The target is Nodulation protein D 1 from Polyangia.

Target sequence: MTRARALWFPIRWGILRTPLNRGHFVCLFDPRHVRLGARPSKRTYLAQEHVIVSYNGDLRGTVEDRLGVERRVRCSVASFSAIGAIVDGSQLVATLPDVFAAQLVRQRPHLRSAPFPFAHPAGGMDLLWPAALDGDDACAFVRAAIIDIAKQRSSV

Starting nanobody, numbered sequentially along its chain: QVQLVESGGGLVQAGGSLRLSCAASGRTSSLLAVGWFRQAQGKEREFVATIAVRSGVTYYTNSVKGRFTISRDDATNTVYLQMNSLKPEDTAIYYCAAEESGTDTDDFTAKTYQYWGQGTQVTVSS

Modelled complex:
Amino acid sequence: MTRARALWFPIRWGILRTPLNRGHFVCLFDPRHVRLGARPSKRTYLAQEHVIVSYNGDLRGTVEDRLGVERRVRCSVASFSAIGAIVDGSQLVATLPDVFAAQLVRQRPHLRSAPFPFAHPAGGMDLLWPAALDGDDACAFVRAAIIDIAKQRSSV
Amino acid sequence: QVQLVESGGGLVQAGGSLRLSCAASGRTSSLLAVGWFRQAQGKEREFVATIAVRSGVTYYTNSVKGRFTISRDDATNTVYLQMNSLKPEDTAIYYCAAEESGTDTDDFTAKTYQYWGQGTQVTVSS
């Protein structure tokens, strides 16, 4: 396979990035199984069992690393798209950006979101991609769609 | 409605151990945490320990850390307080209490606990 060499020019090593909008975290849950209240306390949040997104199977996520708190993590998944299936019908809580939570609630009408109870320092979401795929037309189309969706959500 | 029944209190010499039990029944699915408060004669009811029903996260008042251990058996819906190295200052009526999910407070006061047992006496003699 010559994907990197099929372009015949030098491949940039490393990962490219672009900032998406500055959203905020929310808690995604199924209210048929989990009761968080309208504005969950930190105690209520930490009393739950959690699912996180982790691309390497790690059970520590951004909350543990940035805020110095420990959640009871029951499982990890490789993508935000899998979160909806895990949360729907379960007692698990997910913490994720409001933009992704809104899409999952639209797809799965039993799910709800609630505010994330910790102060989150300045941060946001970056879109990351391999430099080798920067010139790929299909990947560029998907990146543009993601960026456009993020801009639309930031106006609310 | 949740009912809480305590057991395991009694008289013990200083340095001894007791294990308190709290059996929860009724609509327990909405509970956030189950814990223990105590009230010594002439004093206000004070927080001792609590355990989150789902995550198992525990909290203790400072005077009992390292001596008391709270645990929960999911199968029997029973919360235990193992009290070791007991001191005369631990003498009190011990109350099991349960807190429903949906409260918006981070403190450990009796005000956030909706359900209470009748209490069990623990007396530690010198």

All structures and binding effects described here were computed, not measured.

## Variant 1

The mutations were A52G in CDR2 and E100S, S101T and Y113R in CDR3. Binder Ala52 had packed on target Ala47, and Tyr113 had grazed target Arg43. Glu100 had formed a salt bridge with target Arg35, whose backbone Ser101 hydrogen-bonded.

The variant ranked far worse than its parent, the starting design. No reliable pose emerged, so lost packing and lost charge pairing were only possible causes.

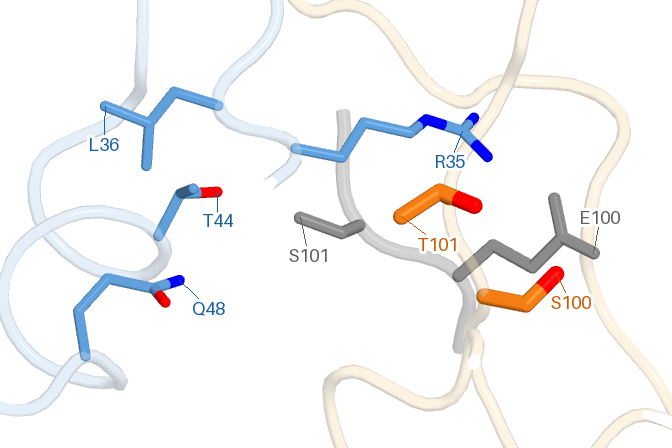
S101T and E100S overlaid on the parent's pose near target Arg35, with old side chains gray, new ones orange and target residues blue. The close-ups each come from a single predicted structure, whose polar contacts are dashed; the text goes by what most predictions agree on, which may be fewer bonds.

## Variant 2

R54H, S101N, D106H and Y113Q came together. Binder Arg54 had hydrogen-bonded the backbone of target His33 and packed on Gln91, while Asp106 had bonded the backbone of target Lys42 and Arg43.

The set was predicted to be severely damaging and left the pose uncertain. Histidine may have lacked both arginine's reach and aspartate's charge.

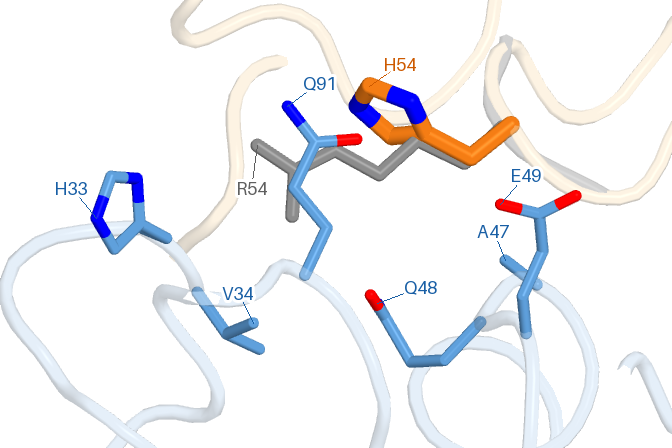
R54H overlaid on the parent's pose near target His33 and Gln91.

## Variant 3

T103Q and F108E altered CDR3, where Thr103 had bonded target Thr44 through its own backbone and Phe108 had packed on target Arg43.

This pair ranked much worse, without a credible pose. Glutamate offered arginine an opposite charge, but perhaps too little packing surface.

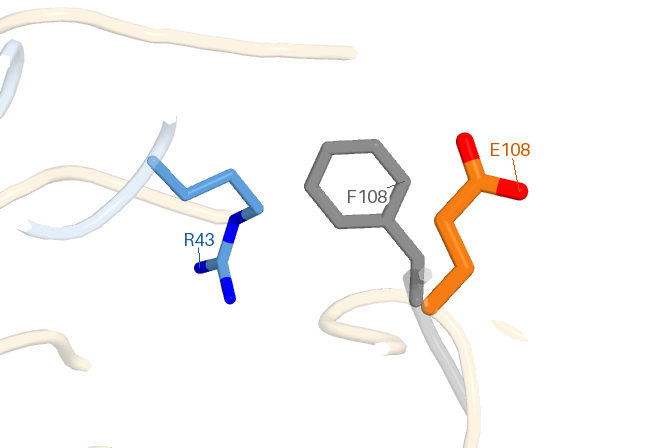
F108E overlaid on the parent's pose beside target Arg43.

## Variant 4

S30G changed a CDR1 serine that had brushed target Arg35. E99K reversed the charge of a CDR3 glutamate salt-bridged to target Arg43.

The variant ranked far worse and could not be placed reliably. Repulsion between lysine and arginine was a plausible contributor.

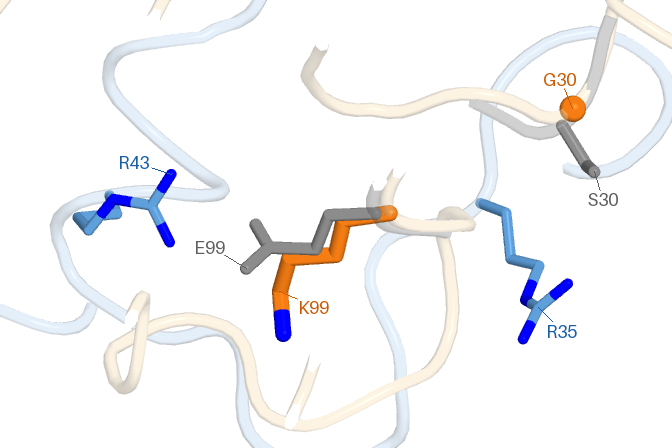
E99K and S30G overlaid on the parent's pose near target Arg43 and Arg35.

## Variant 5

G102Q, D104N, D106P and F108P all fell in CDR3. Gly102 and Asp104 had skimmed the target loop from Arg35 to Ser41, while Asp106 and Phe108 had engaged the adjoining helix.

Heavy damage was predicted, with no dependable pose. Proline lacks a backbone NH and restricts the chain, so two might have distorted CDR3.

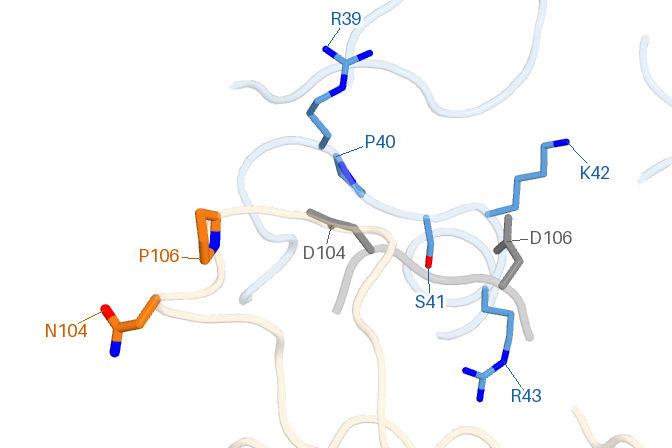
D106P and D104N overlaid on the parent's pose along target Arg39 to Arg43.

## Variant 6

S101Q lengthened the side chain that had packed on target Arg35 and bonded its backbone. T105S trimmed one lying loosely against target Ser41 and Arg43.

The variant ranked better and became the parent. Gln101 kept the bond to the Arg35 backbone and added another through its own backbone, while Ser105 remained peripheral. The extra bond may have helped, though neither mutation was tested alone.

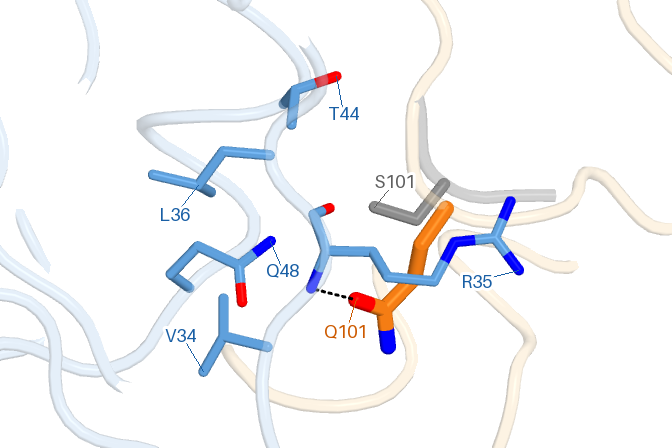
S101Q beside target Arg35 and Gln48.

## Variant 7

V57P replaced a CDR2 valine that had grazed target Leu46. T103Q again replaced the threonine bonded to target Thr44.

The pair ranked far worse, although both contacts survived. Binder Tyr59 gained packing on target Arg43, and Asp106 lost its packing on target Lys42. These small shifts did not explain so large a drop.

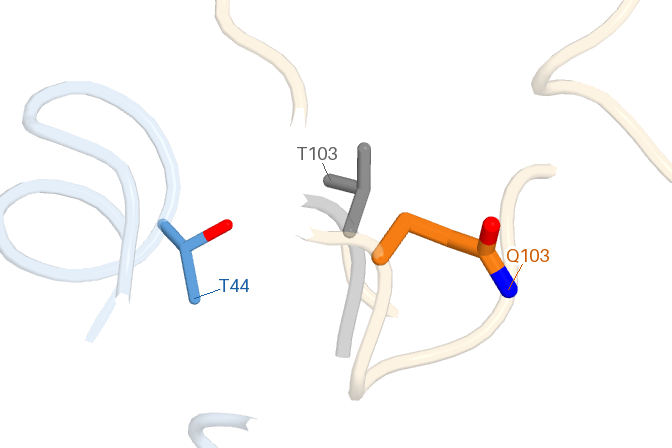
T103Q beside target Thr44.

## Variant 8

A52I, V57F, E100H and D106W each added bulk. Ala52 had packed on target Ala47, and Asp106 had bonded the target helix backbone. In this parent, Val57 and Glu100 had only brushed target Leu46 and Arg35, respectively.

The mutations were predicted to be highly damaging, and no trustworthy pose remained. Crowding and the removal of two acids from a basic surface were both possible reasons.

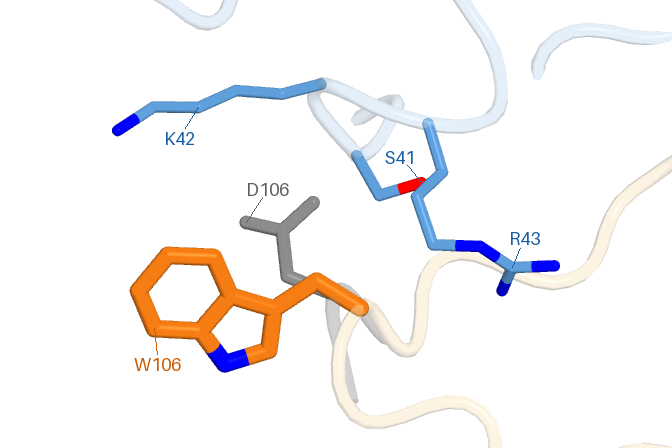
D106W overlaid on the parent's pose near target Ser41, Lys42 and Arg43.

## Variant 9

E99K was made alone, replacing the glutamate paired with target Arg43.

It ranked worse. Lys99 sat close to Arg43, and a new hydrogen bond from binder Asp106 to target Ser41 did not compensate. Exchanging attraction for repulsion was the likely cost.

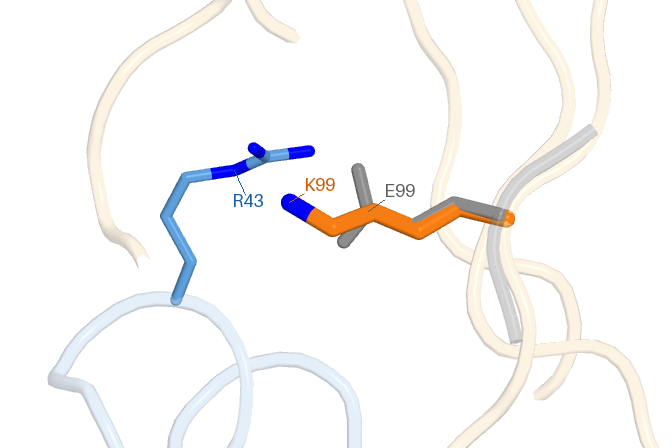
E99K beside target Arg43.

## Variant 10

The mutations were D104Y, D106E, F108L and Y113R. Asp104 had lightly touched target Arg39 and Ser41, while the other three had all contacted target Arg43.

The variant ranked much worse, with its pose unresolved. Glutamate preserved the charge at 106 but may have been too long for the backbone bonds, and Arg113 added positive charge near a basic patch.

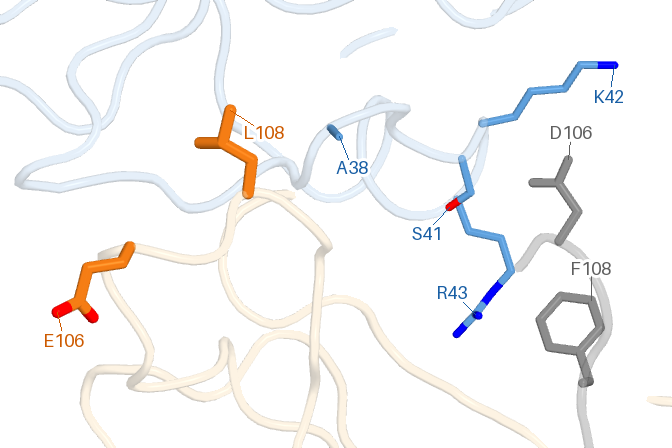
D106E and F108L overlaid on the parent's pose near target Lys42 and Arg43.

## Variant 11

V57T made the residue grazing target Leu46 polar. Q101Y replaced the glutamine doubly bonded to target Arg35.

The combination was predicted to be strongly damaging. Thr57 bonded the Leu46 backbone, but Tyr101 merely packed on Arg35. Binder Tyr59 and Thr103 gained contacts, while binder Leu32 lost its packing on target Thr44. Losing the Arg35 bonds may have outweighed the gains.

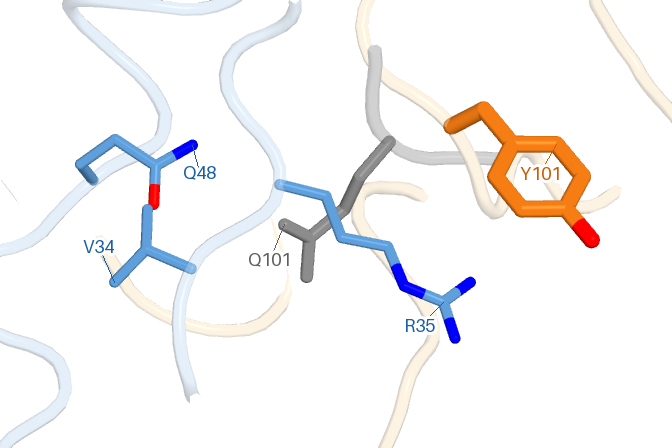
Q101Y beside target Arg35 and Gln48.

## Variant 12

E99W put a large aromatic ring in place of the glutamate bridged to target Arg43.

It ranked far worse and yielded no convincing pose. Tryptophan can stack on arginine, but this result and E99K together suggested that the site favored a negative charge.

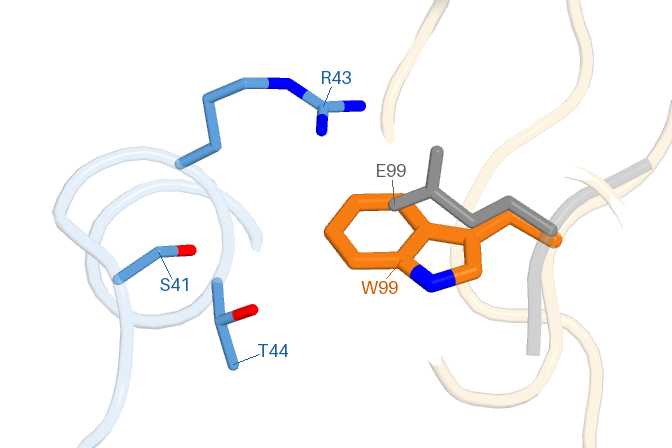
E99W overlaid on the parent's pose near target Arg43.

## Variant 13

Q101I and G102L changed neighbors that had both hydrogen-bonded target Arg35, Gly102 doing so backbone to backbone.

Severe damage was predicted, and the pose became uncertain. Isoleucine's side chain cannot hydrogen-bond, and leucine may have crowded the close approach that glycine allowed.

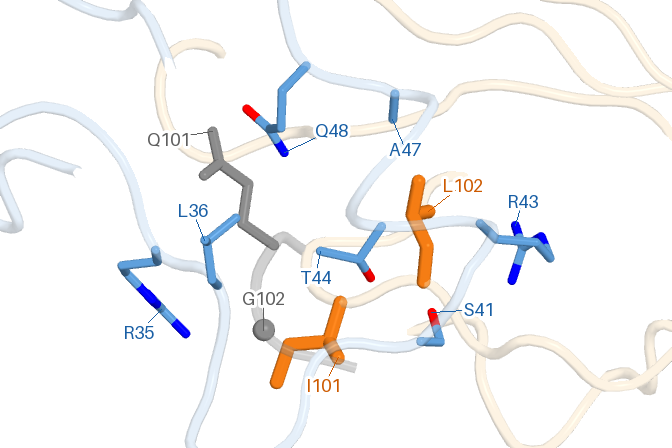
Q101I and G102L overlaid on the parent's pose near target Arg35 and Leu36.

## Variant 14

D104E added one methylene to an aspartate that had only skimmed target Arg39 and Ser41.

The mutation was predicted to be advantageous, and this variant became the parent. Glu104 bonded the backbone of target Ala38 and Arg39 and packed on Arg39. With the charge unchanged, extra reach was the likely benefit.

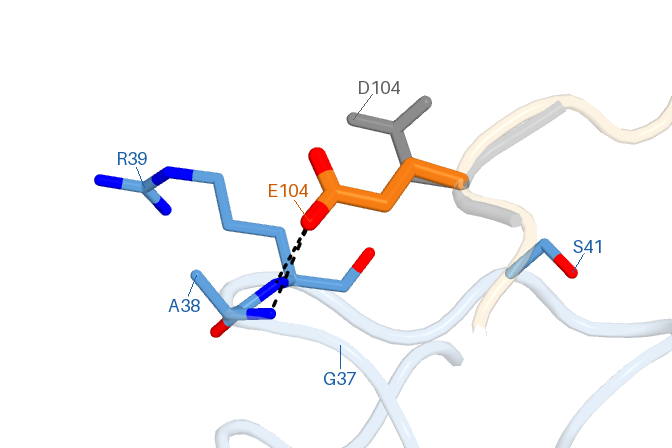
D104E beside target Gly37, Ala38 and Arg39.

## Variant 15

D107N neutralized a CDR3 aspartate in marginal contact with target Arg43.

It was predicted to be tolerated, ranking about level with the parent, which was retained. Asn107 stayed marginal, and binder Ser55 packed on target Gln48. This charge apparently contributed little.

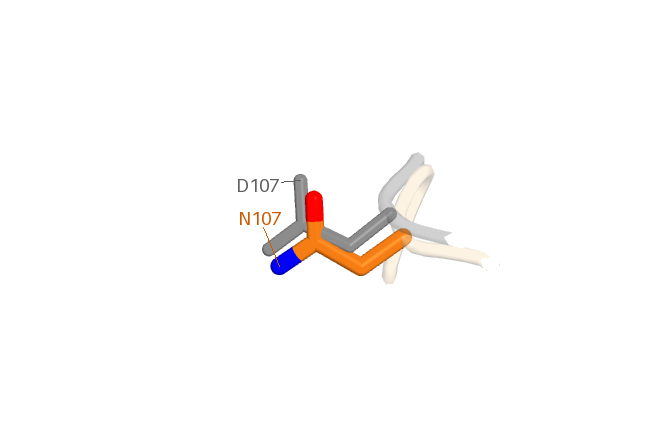
D107N, with no target residue close enough to draw.

## Variant 16

A33S, T103S, F108L and K111E were combined. Ala33 and Lys111 had made no steady target contact. The Thr103 backbone had bonded target Ser41 and Thr44, and Phe108 had packed on target Arg43.

The variant ranked better and was kept. Ser103 and Leu108 preserved those contacts, Ser33 brushed Arg43, and Glu111 still made no steady contact. The backbones of binder Ser105, Asp106 and Asp107 gained bonds to target Ser41 or Arg43. Smaller side chains may have let CDR3 settle closer, and Glu111 may have suited the basic surface, but no mutation was isolated.

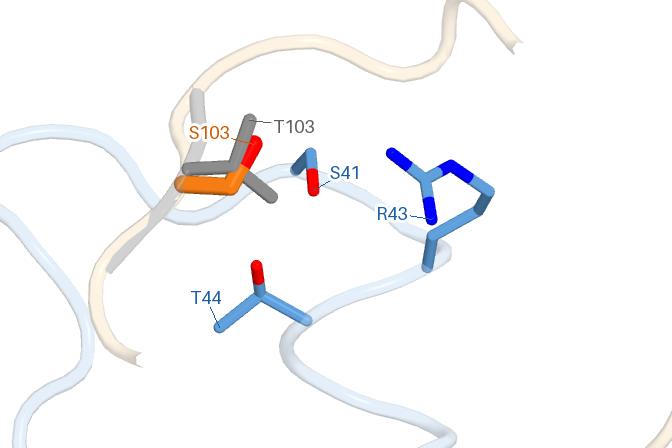
T103S beside target Ser41, Arg43 and Thr44.

## What the predictions favor

Variant 16 was the best design and ranked far better than the start, with a confidently modelled interface. It carried A33S, S101Q, T103S, D104E, T105S, F108L and K111E.

Final sequence: QVQLVESGGGLVQAGGSLRLSCAASGRTSSLLSVGWFRQAQGKEREFVATIAVRSGVTYYTNSVKGRFTISRDDATNTVYLQMNSLKPEDTAIYYCAAEEQGSESDDLTAETYQYWGQGTQVTVSS

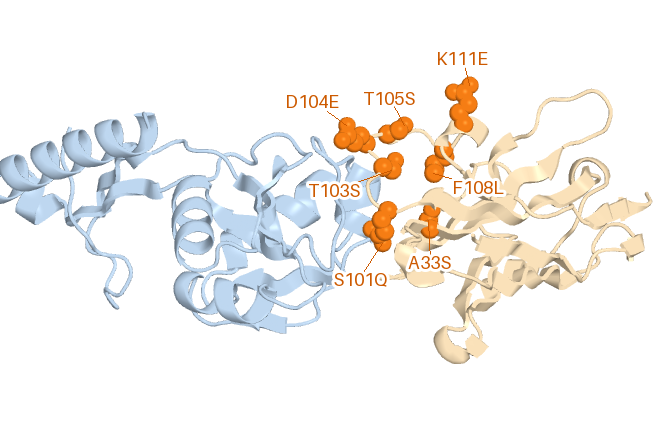
The final complex, with the target pale blue, the binder pale orange and mutated side chains as orange spheres.

The predictions favored an acidic, polar CDR3 along the target's basic loop and helix. Binder Glu99 and Glu100 paired with target Arg43 and Arg35, respectively, while Glu104 and Asp106 bonded the target backbone. Single mutations supported a negative charge at 99 and the longer acid at 104, whereas the charge at 107 appeared dispensable.

The best model also used glutamine at 101, packing on target Arg35 and now bonding Gln48, along with glycine at 102 and serines at 103 and 105 for backbone bonds. Binder Leu108 and Tyr59 packed on Arg43. Around target Ala47, binder Leu32, Ala52 and Ser55 supplied packing and hydrogen bonds, with Arg54 reaching target His33.

The clearest things to avoid were lysine or tryptophan at 99. Prolines, hydrophobic replacements at 101 and 102, glutamine at 103 and changes to Asp106 also accompanied large predicted losses, although always alongside other mutations.